Nanobody variants against the UPF0102 protein BN1012_Phect1606

The target is BN1012_Phect1606, a UPF0102 family protein from Pseudomonadota. The site combines a helical surface, a neighboring strand and the loops around them.

Target sequence: MSNKRQAAETRGRRAESLAAWLLRFKGYRIIAARLRTPLGEIDLVAKRGKLIVIVEVKARANVNEAMAAVSVRQQQRLAAAAGWLPSWKPELAECDIRFDVIAMAPGRWPQHIQNAWISN

Starting binder, a 120-residue nanobody (VHH): EVQLVESGGGVVQPGRSLRLSCAASGFLISDDLMHWVRQAPGKGLEWIGNIPDNGNTDYNPSLKSLVTISRDDSTNTLYLQMNSLRAEDTAIYYCARFYLTESGIYRFYWGKGTLVTVSS

Co-folded model of the target and the binder:
Amino acid sequence: MSNKRQAAETRGRRAESLAAWLLRFKGYRIIAARLRTPLGEIDLVAKRGKLIVIVEVKARANVNEAMAAVSVRQQQRLAAAAGWLPSWKPELAECDIRFDVIAMAPGRWPQHIQNAWISN
Amino acid sequence: EVQLVESGGGVVQPGRSLRLSCAASGFLISDDLMHWVRQAPGKGLEWIGNIPDNGNTDYNPSLKSLVTISRDDSTNTLYLQMNSLRAEDTAIYYCARFYLTESGIYRFYWGKGTLVTVSS
Repeated sequence: MSNKRQAAETRGRRAESLAAWLLRFKGYRIIAARLRTPLGEIDLVAKRGKLIVIVEVKARANVNEAMAAVSVRQQQRLAAAAGWLPSWKPELAECDIRFDVIAMAPGRWPQHIQNAWISN
Repeated sequence: EVQLVESGGGVVQPGRSLRLSCAASGFLISDDLMHWVRQAPGKGLEWIGNIPDNGNTDYNPSLKSLVTISRDDSTNTLYLQMNSLRAEDTAIYYCARFYLTESGIYRFYWGKGTLVTVSS
């Protein structure tokens, strides 16, 4: 148990670090990682101009599994947590909010899926 | 035109209860994620809770025992019931709409707020 759990935690931390680097390369500023909210934890919160991006990082054996790991319940949780953000930083009350997934699989470039569960 | 108008504020004595209303027009409150947020004098915003389209409310854990959020879809009105009011509950109370724009970006729309003063 502990070895597999520790390996999964290490893989998750490495995935989050790589995701943060990818976002910075794209011109985002990381304003929080593993942000605790009353409604749970957000993996990454990034900002570019007046756009706030709430990012879930999923590392699985392949990209399709990573995308499937963001359940409807988690999507609803993240939407509710966004409502708390102005309490944390008041300037966020005037920002646009987008929900993204960064999906990672071994041996592949990360995929940054913008508006991951809210289409058009 | 979208509008959110809070009402029901005023001066109340400690220990009393108060119900605030948020009358909405230009959209259906049952379609969006609606929040209550307050701001005490000289303080930041404090998230109170929300009610999503399915009606399953979430609350700030520090306030959960003192507040209840509800809505009346027939009058398009959001409510905040507050009990056992204390001086520290003195604040401007806002309702806020968290909604998806046509461009696929989420935004907040804030009401004007209603002042509650808890004073003996």

All structures and binding effects here come from computational prediction, not from experiment. Numbering runs sequentially along each chain and follows no antibody scheme. Each design is made from, and compared with, the best one so far, called the template.

At the start, the binder's CDR3 lies along the target strand at Asp96 to Phe99, and CDR1 rests on the helix around target Ala80. The binder's framework contributes too, with Trp47 against target Pro38, Leu39 and Trp84, and Leu45 and Trp110 against target Pro86.

L33I, in CDR1: no predicted change in binding. Leucine rests on target Ala79 and Ala80, while isoleucine only grazes Ala79. Several other contacts shift, with binder Trp47 picking up target Ala80 and Gly83 but leaving Pro38, so gains and losses may cancel. The template keeps Leu33.

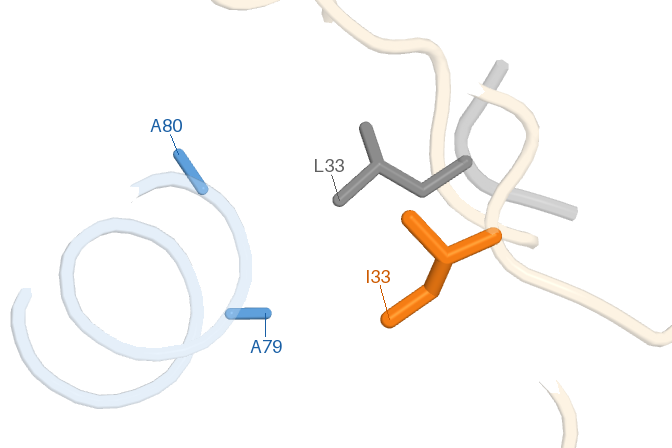
L33I beside target Ala79 and Ala80, with the old side chain in gray, the new one in orange and target residues in blue. These views use one predicted model apiece and draw its polar contacts as dashes; the description keeps to bonds found in a majority of the models.

Given I105G, in CDR3, binding is expected to be greatly diminished. Isoleucine lies across target Asp96 and Arg98, and with glycine the binder cannot be placed reliably. Removing the side chain probably uncovers that stretch of strand and makes the loop more flexible. The mutation is dropped.

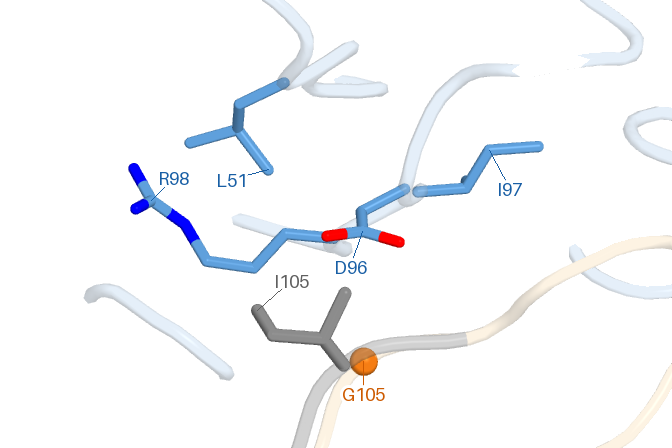
I105G with target Leu51, Asp96, Ile97 and Arg98.

The computed outcome for F108Y, also in CDR3, is a loss against the template. Phenylalanine sits among target Gly83, Pro86, Ala93 and Ile97. Tyrosine keeps these neighbors and adds a hydrogen bond to the backbone of Ala82. That bond may not repay the cost of fitting a hydroxyl into a tight, mostly nonpolar space, and the template is unchanged.

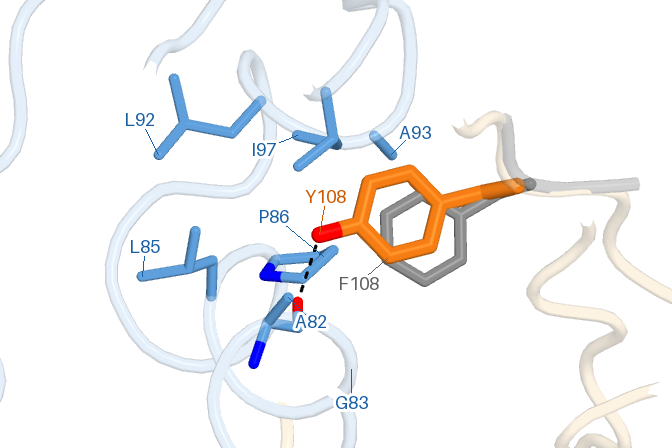
F108Y among target Ala82, Gly83, Pro86, Ala93 and Ile97.

With I105W in place, the binder is predicted to hold the target more loosely. Whereas isoleucine has a defined seat on target Asp96 and Arg98, the tryptophan design gives no dependable bound structure. The indole may be too bulky here, though there are no contacts to confirm it. It is not kept.

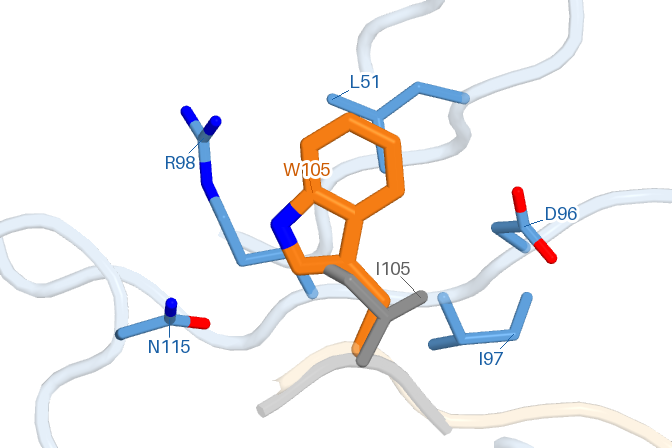
I105W near target Leu51, Asp96, Arg98 and Asn115.

L100W, in CDR3: a worse binder in the prediction. Both side chains touch target Ile118, so the larger ring finds no new partner. Elsewhere, binder Leu45 reaches target Ser87, but binder Trp110 loses its hydrogen bond to the backbone of target Ala93, suggesting that the bulk nudges the binder out of position. Leu100 stays.

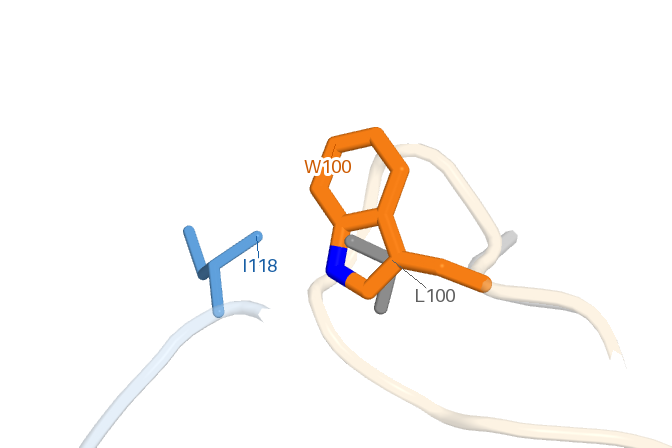
L100W next to target Ile118.

Given Y106R, in CDR3, expected binding is essentially unaltered. Tyrosine leans on target Ile97 and Phe99 and forms a backbone-to-backbone hydrogen bond with Ile97. Arginine retains that bond and the Phe99 contact, trading the packing against Ile97 for a hydrogen bond to the backbone of target Ser119. The main-chain pairing, which either residue can supply, may be what matters most. Tyr106 stays.

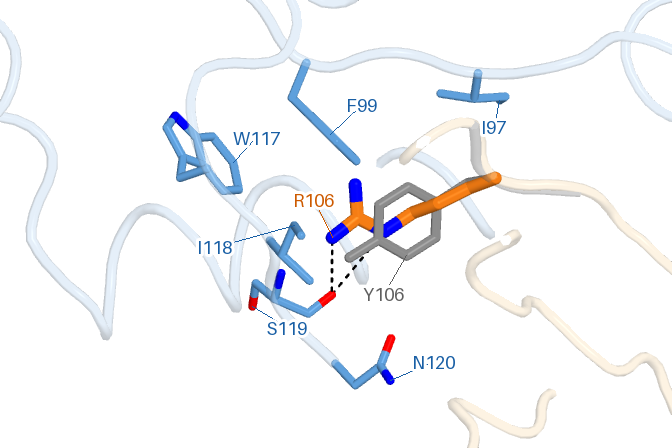
Y106R with target Ile97, Phe99, Ile118 and Ser119.

For I105L, the predicted result relative to the template is a gain. Leucine covers target Asp96 and Arg98 as isoleucine does, and also reaches target Leu51. The two isomers are the same size, but leucine branches one carbon farther from the backbone, which seems to bring a methyl group within reach of this hydrophobic neighbor. This design becomes the template.

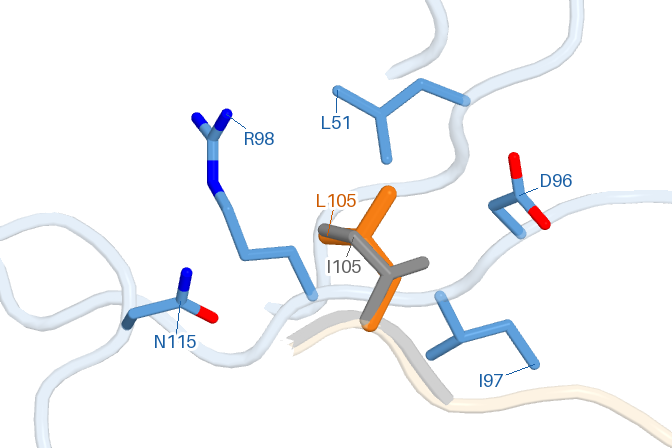
I105L with target Leu51, Asp96, Ile97 and Arg98.

Once H35R is introduced in CDR1, the modelled binding is weaker. Histidine lies against target Gly83, and arginine keeps that contact while adding a hydrogen bond to the same residue's backbone. The contacts alone do not explain the loss, although partly burying a long, charged side chain could cost more than the bond returns. His35 stays.

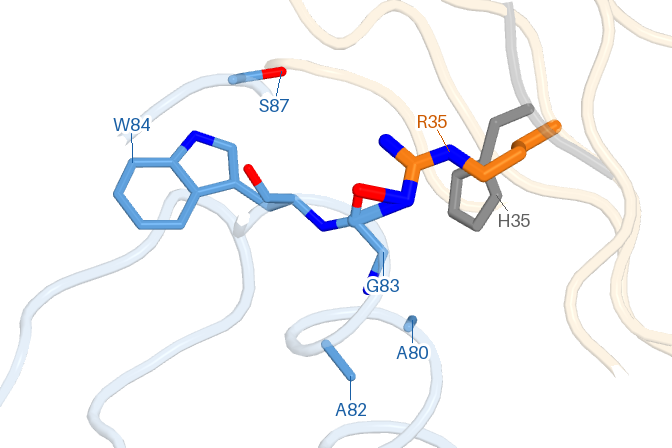
H35R beside target Ala80, Gly83, Trp84 and Ser87.

L33I, now on the Leu105 template: no appreciable change in predicted binding. Isoleucine holds target Ala79 but gives up leucine's contact with Ala80, while binder Leu45 gains target Ser87. In both backgrounds the alanine surface appears to tolerate either isomer, and Leu33 is retained.

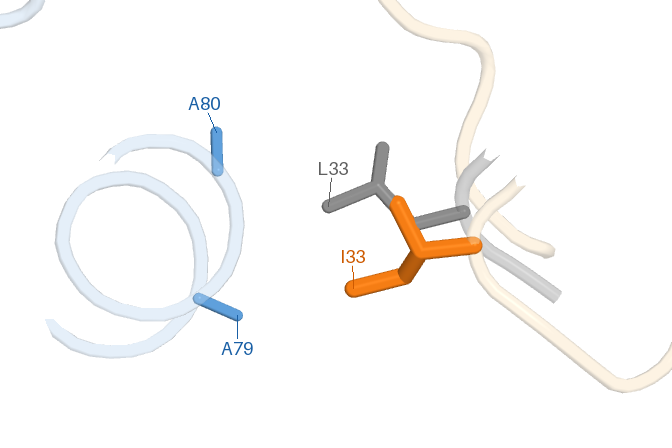
L33I with target Ala79 and Ala80.

Given D58Y, in CDR2, binding is expected to stay about the same. Aspartate touches target Leu39, and tyrosine extends to Ala80 as well. Binder Asn50 gains a hydrogen bond to the backbone of target Ala80, while binder Phe98 leaves target Ala79. The contacts seem to be redistributed without net benefit, so Asp58 remains.

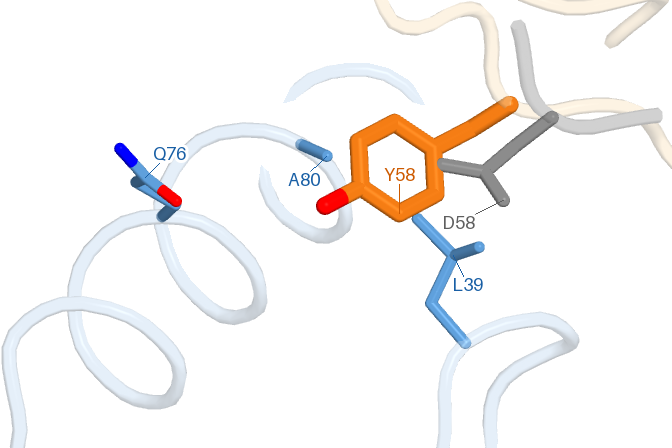
D58Y near target Leu39, Gln76 and Ala80.

Set against the template, F108L is a computed gain. Leucine keeps target Gly83 and Pro86 but gives up phenylalanine's contacts with Ala93 and Ile97, and binder His35 now reaches target Ala80. A somewhat smaller hydrophobic residue may let the binder settle better against the helix, which would also fit the loss with the larger tyrosine. The template now carries Leu105 and Leu108.

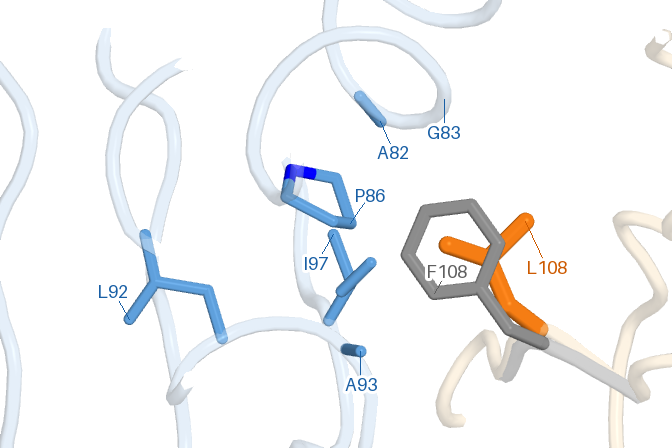
F108L among target Gly83, Pro86, Ala93 and Ile97.

With L105D, the binder is predicted to bind far more loosely. Leucine spans target Leu51, Asp96 and Arg98, whereas the aspartate design yields no trustworthy pose. A carboxylate would be a poor partner for Leu51 and could be repelled by Asp96, and nearby Arg98 apparently does not compensate. Leu105 stays.

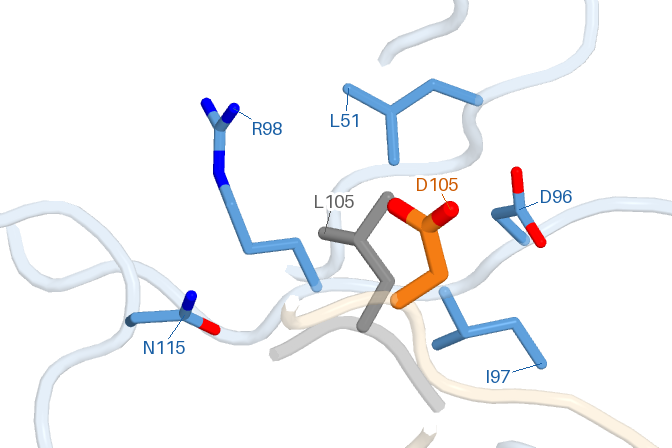
L105D laid onto the template's pose, with target Leu51, Asp96 and Arg98.

L108T: a much worse binder, as modelled. Threonine loses leucine's hold on target Gly83 and Pro86 and only brushes Ala93. Binder His35 also leaves target Ala80, binder Pro61 leaves target Pro38, and the hydrogen bond from binder Trp110 to target Ala93 disappears. Threonine is probably too short and polar to fill this space, so shrinking the residue helps only up to a point. Leu108 stays.

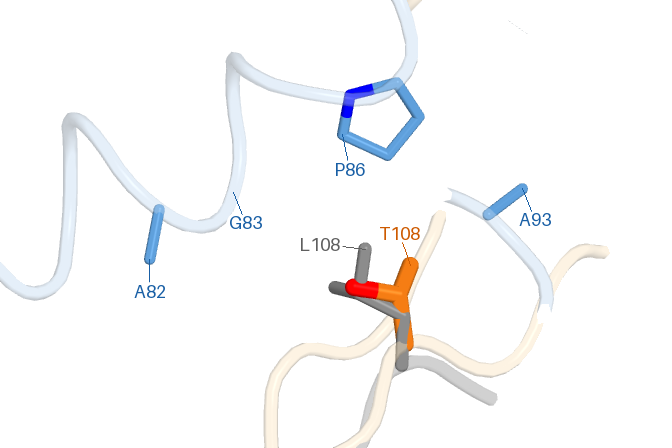
L108T with target Ala82, Gly83, Pro86 and Ala93.

Given P52F, in CDR2, binding is expected to improve. Proline makes no lasting contact with the target, while phenylalanine lies on Gln76 and Ala80 of the target helix. The ring plausibly helps by covering more of that surface, enough to outweigh the lost contact between binder Pro61 and target Pro38. Phe52 joins the template.

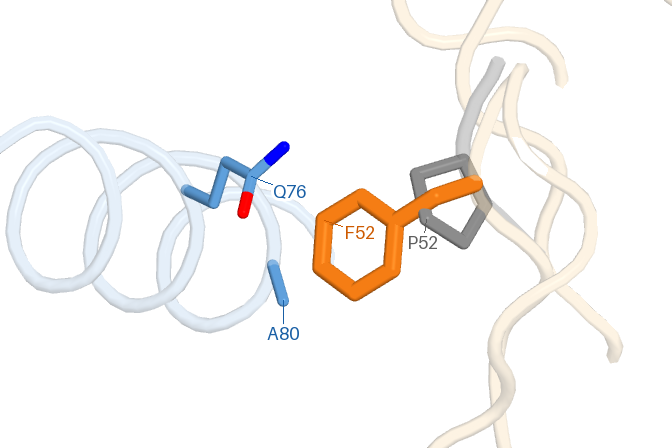
P52F beside target Gln76 and Ala80.

The predicted outcome for R107K, in CDR3, is a wash. Lysine preserves arginine's salt bridge with target Asp96 and adds a hydrogen bond to the backbone of target Glu94, while binder Tyr106 picks up target Ile118. Either positive side chain appears to serve, and the template keeps Arg107.

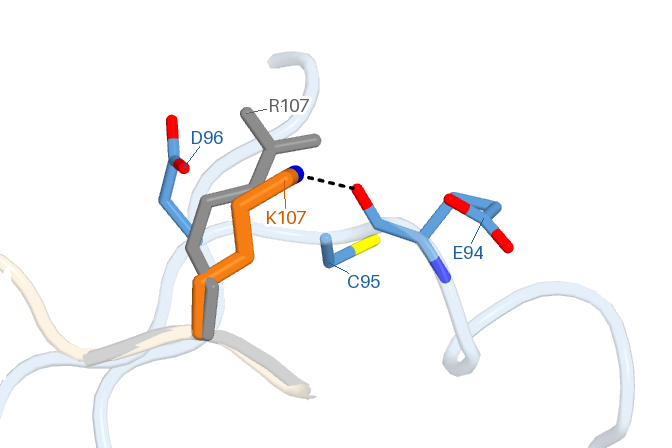
R107K with target Glu94, Cys95 and Asp96.

Once R107Y is made, computed binding is far weaker. Tyrosine cannot replace arginine's salt bridge with target Asp96, and no convincing bound arrangement emerges. Together with the tolerance for lysine, this suggests that positive charge is what the position needs. Arg107 stays.

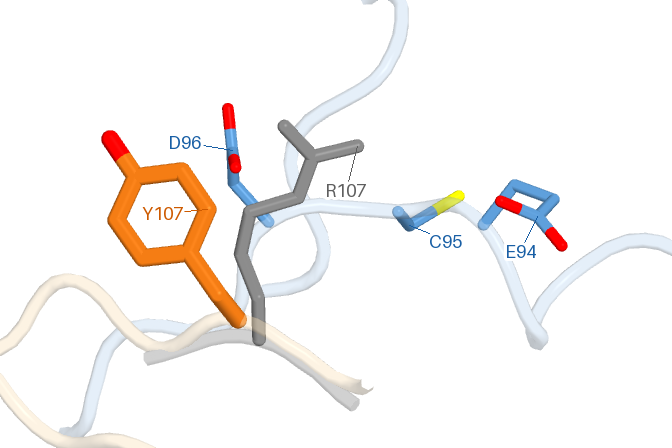
R107Y laid onto the template's pose, with target Glu94, Cys95 and Asp96.

The best design of the series carries P52F, I105L and F108L. It is predicted to bind far better than the starting design, and its interface is modelled with confidence.

Final sequence: EVQLVESGGGVVQPGRSLRLSCAASGFLISDDLMHWVRQAPGKGLEWIGNIFDNGNTDYNPSLKSLVTISRDDSTNTLYLQMNSLRAEDTAIYYCARFYLTESGLYRLYWGKGTLVTVSS

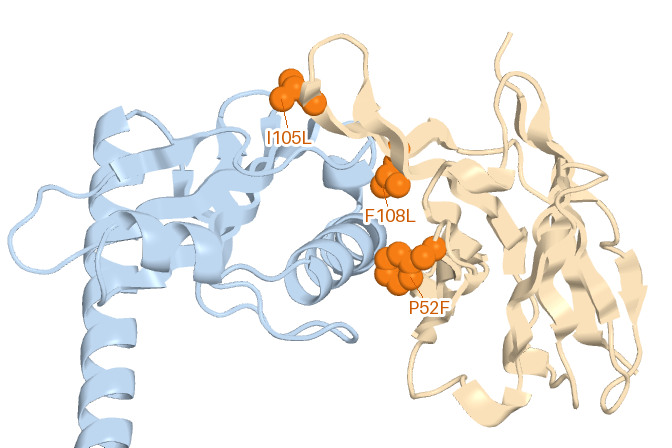
The whole final complex, with the target in pale blue, the binder in pale orange and binder side chains Phe52, Leu105 and Leu108 as orange spheres.

Along the target strand, the predictions favor a binder with leucine at 105 to cover target Leu51, Asp96 and Arg98, a backbone at 106 paired with target Ile97, and arginine or lysine at 107 facing target Asp96. On the helical surface they favor phenylalanine at 52 over target Gln76 and Ala80, and a medium-sized nonpolar residue, leucine, at 108 against target Gly83 and Pro86. Binder Leu45, Trp47, Phe98 and Trp110 supply further packing, though no variant tests them.

Binder positions 33, 58 and 106 accept the substitutions tried without predicted benefit. The predictions disfavor glycine, aspartate or tryptophan at 105, tyrosine in place of the charge at 107, threonine or tyrosine at 108, tryptophan at 100 and arginine at 35. Overall they reward well-fitted hydrophobic side chains around a preserved salt bridge, while none of the designs that add a hydrogen bond to the target's backbone improves on its template.